Client: How does a binder cover a patch of hydrophobic side chains edged by both positive and negative charges? That is the problem posed by this site on a YjbF family lipoprotein from Aeromonadales.

The target sequence is: MKTAFYAGLARAAALTAVLLLTACSQRAADINHTLRVATVGYKDAVITKEYVTALPYAAIQFKWGDGPRVLSALAFAENDELKWVTQDKTMIVTQHGRLVRTLGFSHDLTYTANINQDPLPQLLQLWQQGKHELLRWGTEHDWQPGYYSGYQAISRFEYRGQEQVSILGEPVTLIKFSEQVVYPKLNIEQENTFWLAADTGVVIKSQQFIGPGLPAVEITLLKPYQP

The starting minibinder, 81 residues long, is: MKKFYFEFFKVFLSKIKEKSIKNFLKNAEKQRLDYQGRKFYVESVVSFLEGGLKGLKKFVKEKLEEDPKLYKIYEEYLKSQ

Structure prediction before any mutation:
Amino acid sequence: MKTAFYAGLARAAALTAVLLLTACSQRAADINHTLRVATVGYKDAVITKEYVTALPYAAIQFKWGDGPRVLSALAFAENDELKWVTQDKTMIVTQHGRLVRTLGFSHDLTYTANINQDPLPQLLQLWQQGKHELLRWGTEHDWQPGYYSGYQAISRFEYRGQEQVSILGEPVTLIKFSEQVVYPKLNIEQENTFWLAADTGVVIKSQQFIGPGLPAVEITLLKPYQP
Amino acid sequence: MKKFYFEFFKVFLSKIKEKSIKNFLKNAEKQRLDYQGRKFYVESVVSFLEGGLKGLKKFVKEKLEEDPKLYKIYEEYLKSQ
Repeated sequence: MKTAFYAGLARAAALTAVLLLTACSQRAADINHTLRVATVGYKDAVITKEYVTALPYAAIQFKWGDGPRVLSALAFAENDELKWVTQDKTMIVTQHGRLVRTLGFSHDLTYTANINQDPLPQLLQLWQQGKHELLRWGTEHDWQPGYYSGYQAISRFEYRGQEQVSILGEPVTLIKFSEQVVYPKLNIEQENTFWLAADTGVVIKSQQFIGPGLPAVEITLLKPYQP
Repeated sequence: MKKFYFEFFKVFLSKIKEKSIKNFLKNAEKQRLDYQGRKFYVESVVSFLEGGLKGLKKFVKEKLEEDPKLYKIYEEYLKSQ
């Protein structure tokens, strides 16, 4: 088993050298190296601040349930959607830190409606302005497998205060909100959590769900996208 | 679902610029795919990011060798040309 990990690193290094000779090779080579390092030999990857600072691309850390923390590299950015991939051949799509779609997991979130009414992009500002009636929204989700289509979700955000959160081994003071989500047709309630940067309102960490009844996903912003 | 694979093979076999393949992969995420289609799509994206056109070609060759259902779709595409 350890021999296979070393072979993977040697292969990644060889691919990196070849790809640096083309117009697109630098980005591809950099992503390949990071994906292999983050997933090779790790069940719960520990990523340092120094490692992240050196990354030549945007990255998040993703964890589903009791699974390992894995690095996810930004593959595409288009219209406010950020599409993050892992070496395990999964993709998550976020919009302002909200999980809106997944691809290649055992259970996938395939559709999120009404995203333009999501308070999350302006959550901190709306709360600071006392506009608490605007801290609610309705959406609709589809999931697979099982042909779950058109399931309404009704949500509201609640302020939970400031707290210190460990990000890359450093305590960071963040502003915590919960989002209570009700699925009337499923008679299920779930709670999302968002930790926001106090100065920008950007989502730094979250706990969300691919679908109802599934383990939570944890998403941590490691290196933001700079368009 | 077969429509996604026909579009994929059309772009893939045209051997046009990496930009066209990248644009196809970027936009294809929005298609309504079943589980197998989503896996194939994401694996294509990762293979392309890891190894460019060469990486994608290797991935497609391996999938055609190991997946008879995909190979049948590929043959149907070739016959439709």

Consultant: It begins with its second and third helices lying against the target's strands, where Phe76, Met91 and Leu103 offer nonpolar surface and Glu81, Lys83, Arg101 and Asp108 supply charges. All structures and binding outcomes here are computed predictions, not measurements.

Client: What is the predicted consequence of the binder replacement K39S?

Consultant: Greatly reduced binding. Lys39, on helix 3, hydrogen-bonds to the backbone of target Lys89 and rests against target Gly104. Serine loses that bond and only grazes the surface, and the binder shifts. It is probably too short to reach the same backbone.

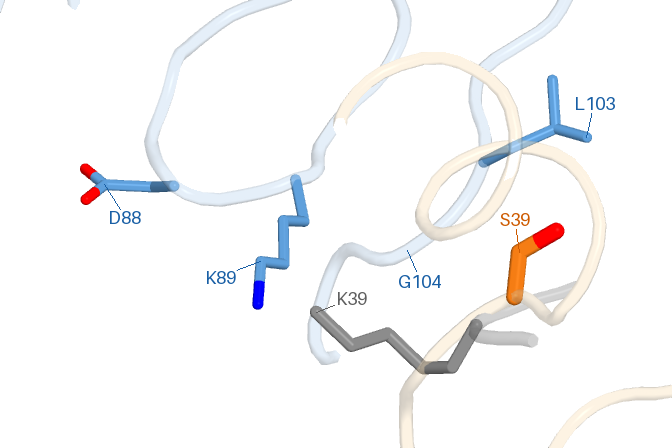
K39S, with the old side chain gray, the new one orange, and target Asp88, Lys89, Leu103 and Gly104 blue. Throughout, dashed lines are the polar contacts of just the one model drawn; the text follows the consensus of the predictions, so the two can differ.

Client: Which direction does predicted binding move with E50L?

Consultant: Sharply downward. Glu50, on helix 3, lies against target Asn32, whereas the leucine design cannot be placed reliably. A polar side chain may suit that amide neighbour better.

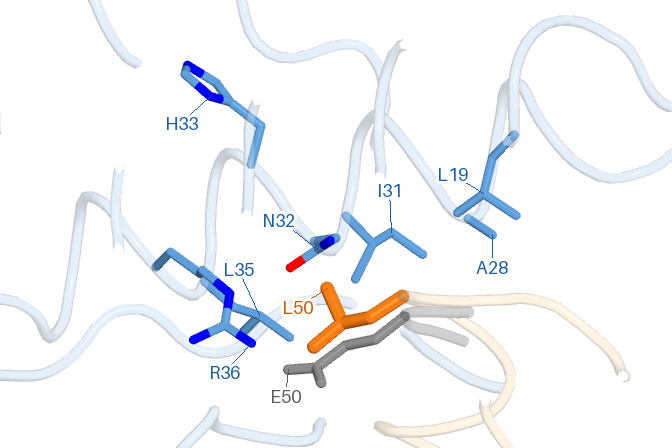
E50L overlaid on the earlier pose, near target Ile31, Asn32 and Leu35.

Client: Does Y41F improve complementarity at the interface?

Consultant: No, modelled binding worsens greatly. Tyr41, on helix 3, sits against target Met91 and Leu103. Phenylalanine removes only the hydroxyl, yet no dependable bound arrangement emerges. Those nonpolar contacts do not explain the loss.

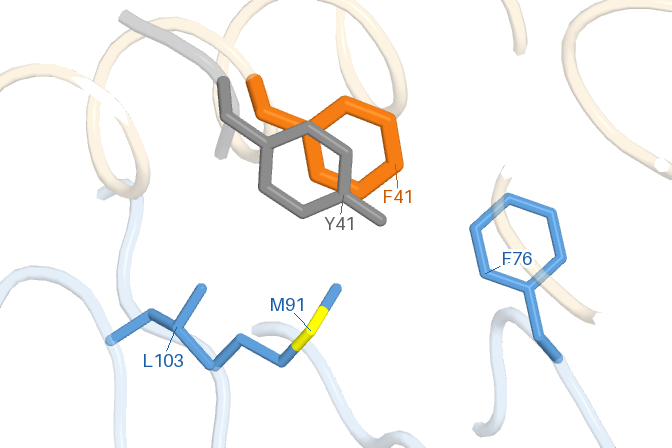
Y41F overlaid on the earlier pose, with target Phe76, Met91 and Leu103.

Client: Is it fair to say that E29D outperforms the starting design?

Consultant: Yes, it is predicted to bind better, and it becomes the working design. On helix 2, the shorter aspartate keeps the salt bridges to target Lys83 and Arg101 and the contact with Leu103, though it stops packing against Arg101. The like charge of target Glu81 remains nearby.

The binder also shifts: its Lys26 pairs with target Glu78, its Phe12 meets target Val18, and its Tyr71 hydrogen-bonds to the backbone of target Arg11. Holding the same charge on a shorter arm may let it settle more favorably.

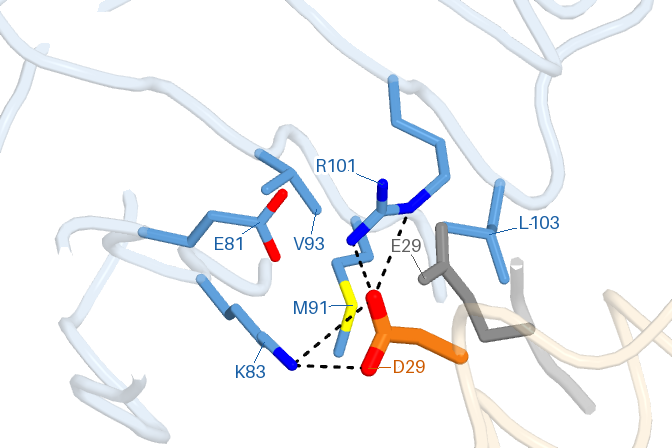
E29D among target Glu81, Lys83, Arg101 and Leu103.

Client: Is predicted binding lower or higher after E43Y+Y71P?

Consultant: Much lower. Tyrosine at binder position 43 leans on target Lys89, as glutamate does. Proline at 71 gives up the contacts with target Arg11 and, lacking a backbone amide hydrogen, may disturb helix 5. Either replacement could be responsible.

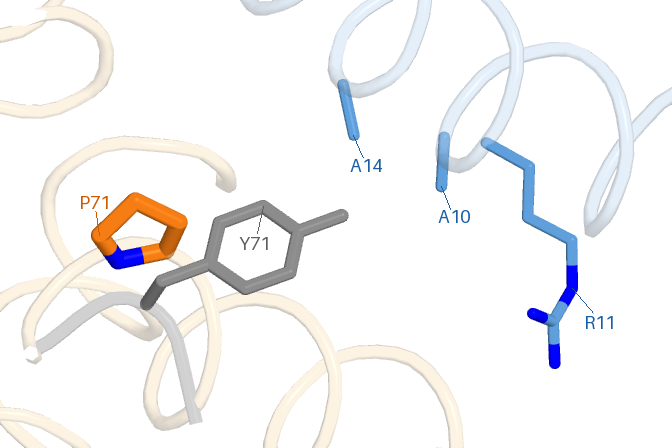
Y71P beside target Ala10, Arg11 and Ala14.

Client: How would you summarise the effect of Y41W+E50R?

Consultant: A large reduction in expected binding. In the working design, binder Tyr41 covers target Met91 and Leu103, while binder Glu50 just brushes target Leu35 and Gln87. The new design has no trustworthy placement. The larger ring might crowd the interface, or the reversed charge might be unsuitable.

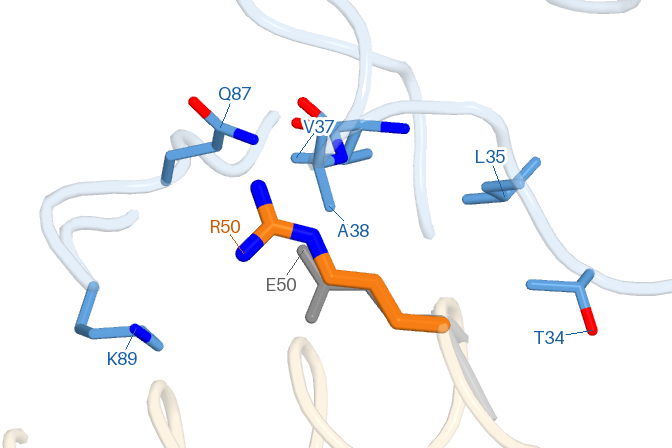
E50R overlaid on the earlier pose, near target Leu35, Gln87 and Lys89.

Client: Which way does E65K+Y71N move the prediction?

Consultant: Nowhere much, so neither replacement is kept. Binder position 65 loses a faint touch on target Leu15, and position 71 loses its packing and hydrogen bond with target Arg11. Those contacts appear dispensable, which suggests that losing them does not alone explain E43Y+Y71P.

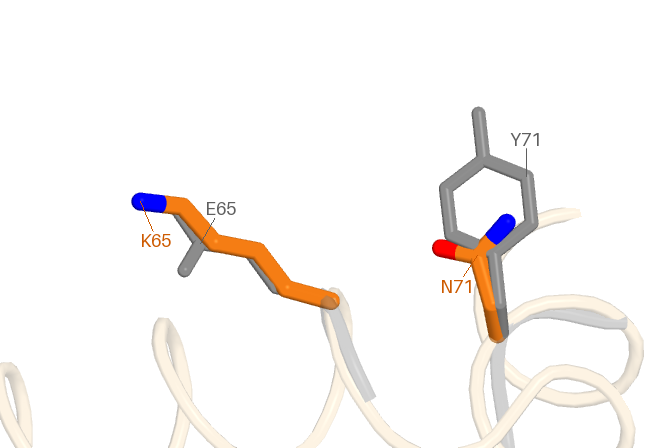
E65K+Y71N, with the old binder overlaid on the new pose and no target residue close enough to draw.

Client: Does R38L+G51Y make for a better fit?

Consultant: No, computed binding is far worse. Arg38, on helix 3, forms a salt bridge with target Asp108, hydrogen-bonds to target Gln144 and lies along target Leu103. Leucine cannot supply those polar interactions, while tyrosine adds bulk at binder Gly51, which has no regular target partner. The resulting pose is uncertain, and the two effects cannot be separated.

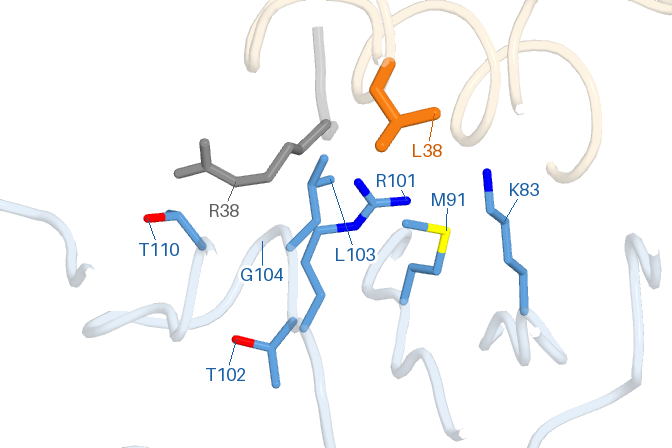
R38L with target Arg101, Leu103, Gly104 and Thr110.

Client: Would you say K54E+K61E outperforms the working design?

Consultant: No, predicted binding is on par, and the pair is not adopted. On helix 4, Lys54 has no lasting target contact and Lys61 only skims target Leu15 and Leu19. Neither glutamate engages the target, so these charges probably lie too far from the main interface to matter much.

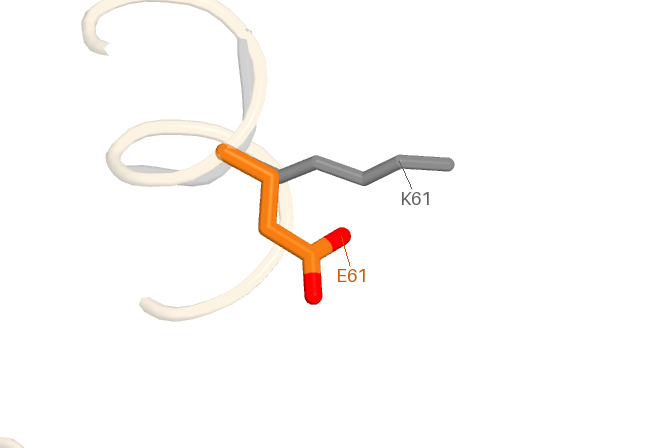
K61E, with the old binder overlaid on the new pose and no target residue within drawing range.

Client: Does binding come out lower or higher with K30R+L49D?

Consultant: Lower, in the prediction. Arginine at binder position 30 preserves lysine's salt bridge to target Glu81, but sits near the positive charge of target Lys83 as well as Arg101. Aspartate at 49 loses leucine's contact with target Ala75, and binder Val46 leaves target Val85. Both repulsion and lost nonpolar packing could contribute.

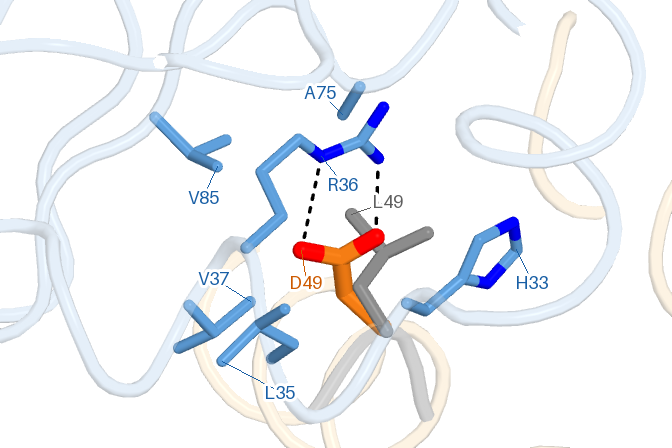
L49D near target Leu35, Ala75 and Val85.

Client: What does F48Y+Y74F do to binding?

Consultant: It enhances predicted binding, and both replacements join E29D in the working design. Position 48, on helix 3, gains a hydroxyl but has no consistent target contact with either ring. Position 74, on helix 5, loses its hydroxyl, along with its packing and backbone hydrogen bond to target Ala14. The binder moves, but the contacts do not explain the gain, and neither replacement can take the credit alone.

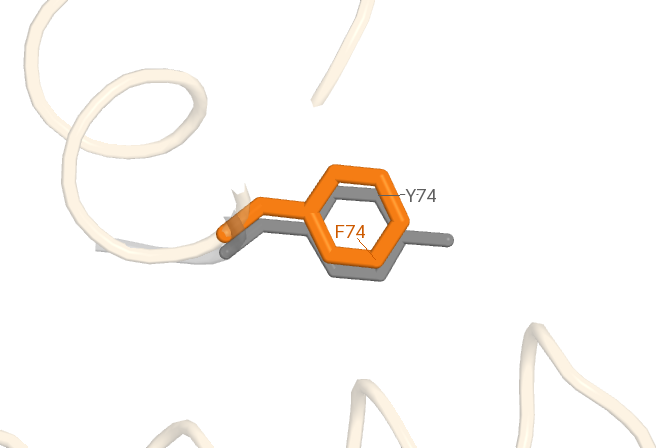
Y74F, with the old binder overlaid on the new pose and no target residue near enough to show.

Client: In which direction does D29F+R38T take modelled binding?

Consultant: Steeply downward. Binder Asp29 pairs with target Lys83 and Arg101, and binder Arg38 with target Asp108. Neither new side chain is charged, and no convincing complex results. Removing salt bridges from both helices at once is a plausible cause.

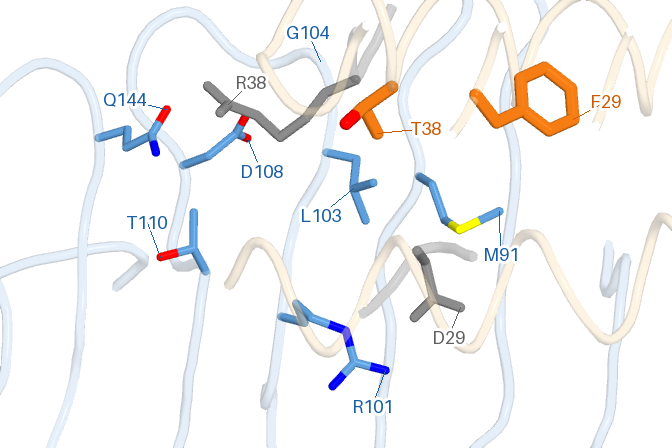
D29F+R38T overlaid on the earlier pose, with target Arg101, Leu103, Asp108 and Gln144.

Client: Does D29S+D34M match the target any better?

Consultant: No, expected binding falls a long way, and the binder's position becomes unclear. Serine cannot reproduce Asp29's salt bridges to target Lys83 and Arg101. Binder Asp34, in a loop, has only a glancing contact with target Gln144. That points toward the lost charge at 29, although methionine could also alter the loop.

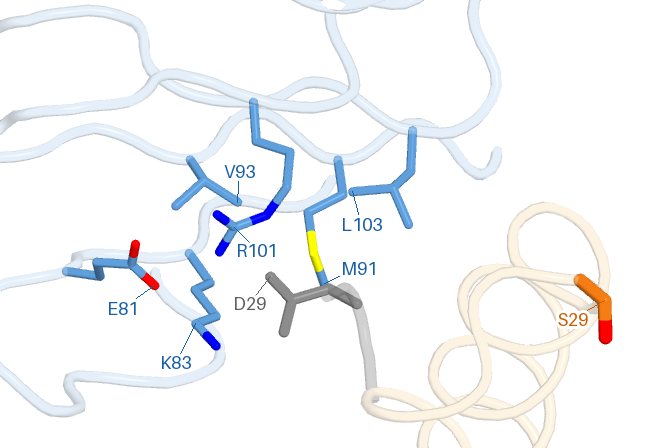
D29S overlaid on the earlier pose, among target Glu81, Lys83 and Arg101.

Client: Is it accurate to say that L49K beats the working design?

Consultant: No, it is predicted to underperform badly. Lysine still touches target Ala75 and adds a hydrogen bond to its backbone, but the binder shifts and its Glu50 leaves target Asn32. Together with the design containing L49D, this suggests that position 49 prefers a nonpolar side chain to either charge.

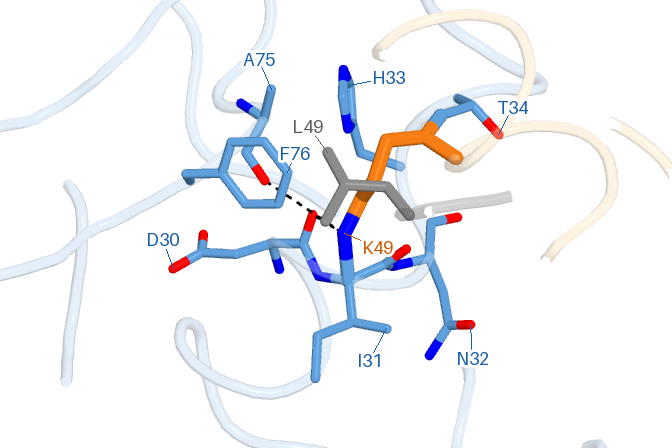
L49K beside target Asn32, Ala75 and Phe76.

Client: Is computed binding lower or higher after K26P?

Consultant: Far lower. Binder Lys26 lies against target Phe76 and hydrogen-bonds through its backbone to target Lys83. Proline keeps both interactions and also touches target Glu78 in a shifted pose. The contacts offer no explanation, but proline may strain helix 2.

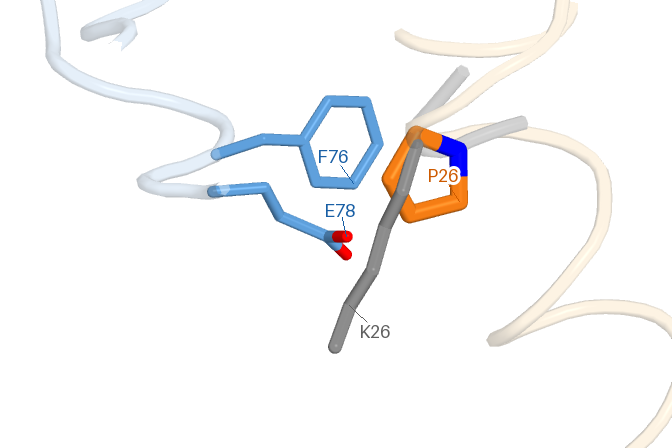
K26P, with the old binder overlaid on the new pose, beside target Phe76 and Glu78.

Client: Can you sum up the consequence of V42Y?

Consultant: Much weaker predicted binding. Val42, on helix 3, nestles among target Lys89, Thr90, Met91 and Leu103. With tyrosine there is no reliable pose, probably because a space suited to a compact valine cannot take an aromatic ring.

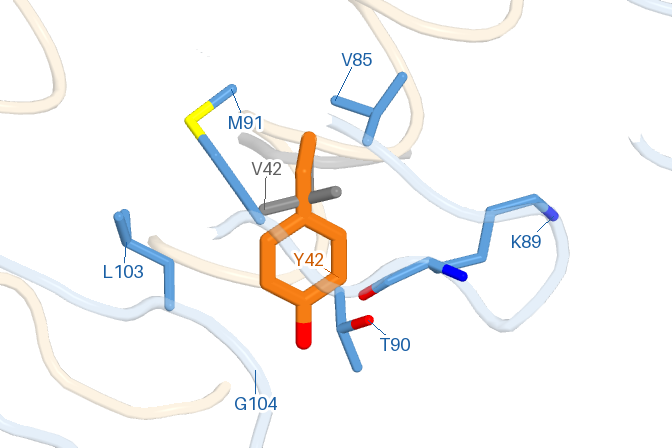
V42Y overlaid on the earlier pose, among target Lys89, Thr90, Met91 and Leu103.

Client: Where does predicted binding go with L33R+Y41F?

Consultant: Down, by a wide margin, with no well-defined complex. Binder Leu33, in a loop, scarcely reaches target Gln144, while binder Tyr41 covers target Met91 and Leu103. Y41F alone causes a large drop in the starting design, so it may suffice here too. The arginine's own effect is unknown.

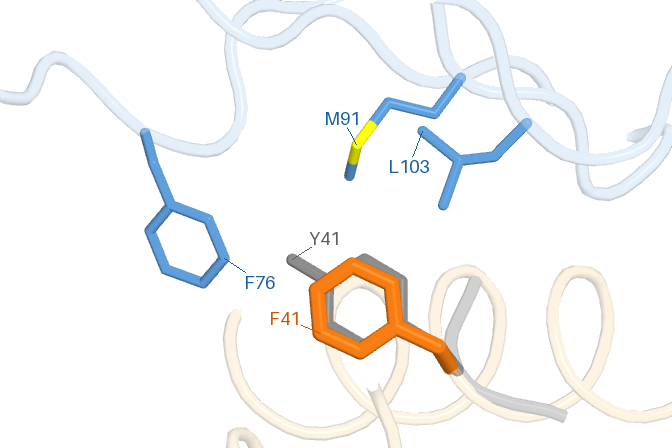
Y41F overlaid on the earlier pose, beside target Phe76, Met91 and Leu103.

Client: Which design comes out best overall?

Consultant: The one carrying E29D+F48Y+Y74F. It is predicted to bind far better than the start, and its interface is modelled with confidence.

Its sequence is: MKKFYFEFFKVFLSKIKEKSIKNFLKNADKQRLDYQGRKFYVESVVSYLEGGLKGLKKFVKEKLEEDPKLYKIFEEYLKSQ

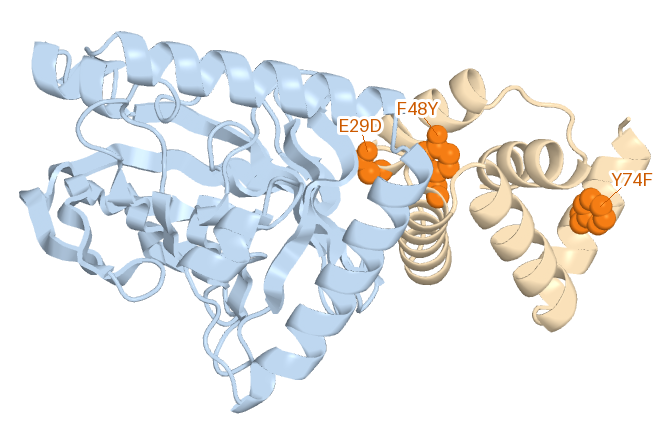
The whole final complex, with the target pale blue, the binder pale orange, and the E29D, F48Y and Y74F side chains as orange spheres.

Client: What does this target want from a binder?

Consultant: The predictions favor a closely fitted nonpolar face on helix 3. That means tyrosine at 41 over target Met91 and Leu103, compact valine at 42, and leucine at 49 against target Ala75. Binder Leu25, Val45 and Val46 extend the packing across target Phe76 and Val85, though no replacement tests them.

Around that face, they favor matched polar groups: a short acid at binder position 29 for target Lys83 and Arg101, arginine at 38 for target Asp108 and Gln144, lysine at 39 to reach the backbone of target Asp88 and Lys89, and glutamate at 50 beside target Asn32. The case for Arg38 rests on its contacts and on paired replacements. Binder Tyr48 and Phe74 are favored together for unclear reasons, while the tested charges on helix 4 seem to matter little.

The predictions argue against bulk at 42, phenylalanine at 41, serine at 39, charge at 49, leucine at 50, removing the charges at 29 and 38, and putting proline into the helices.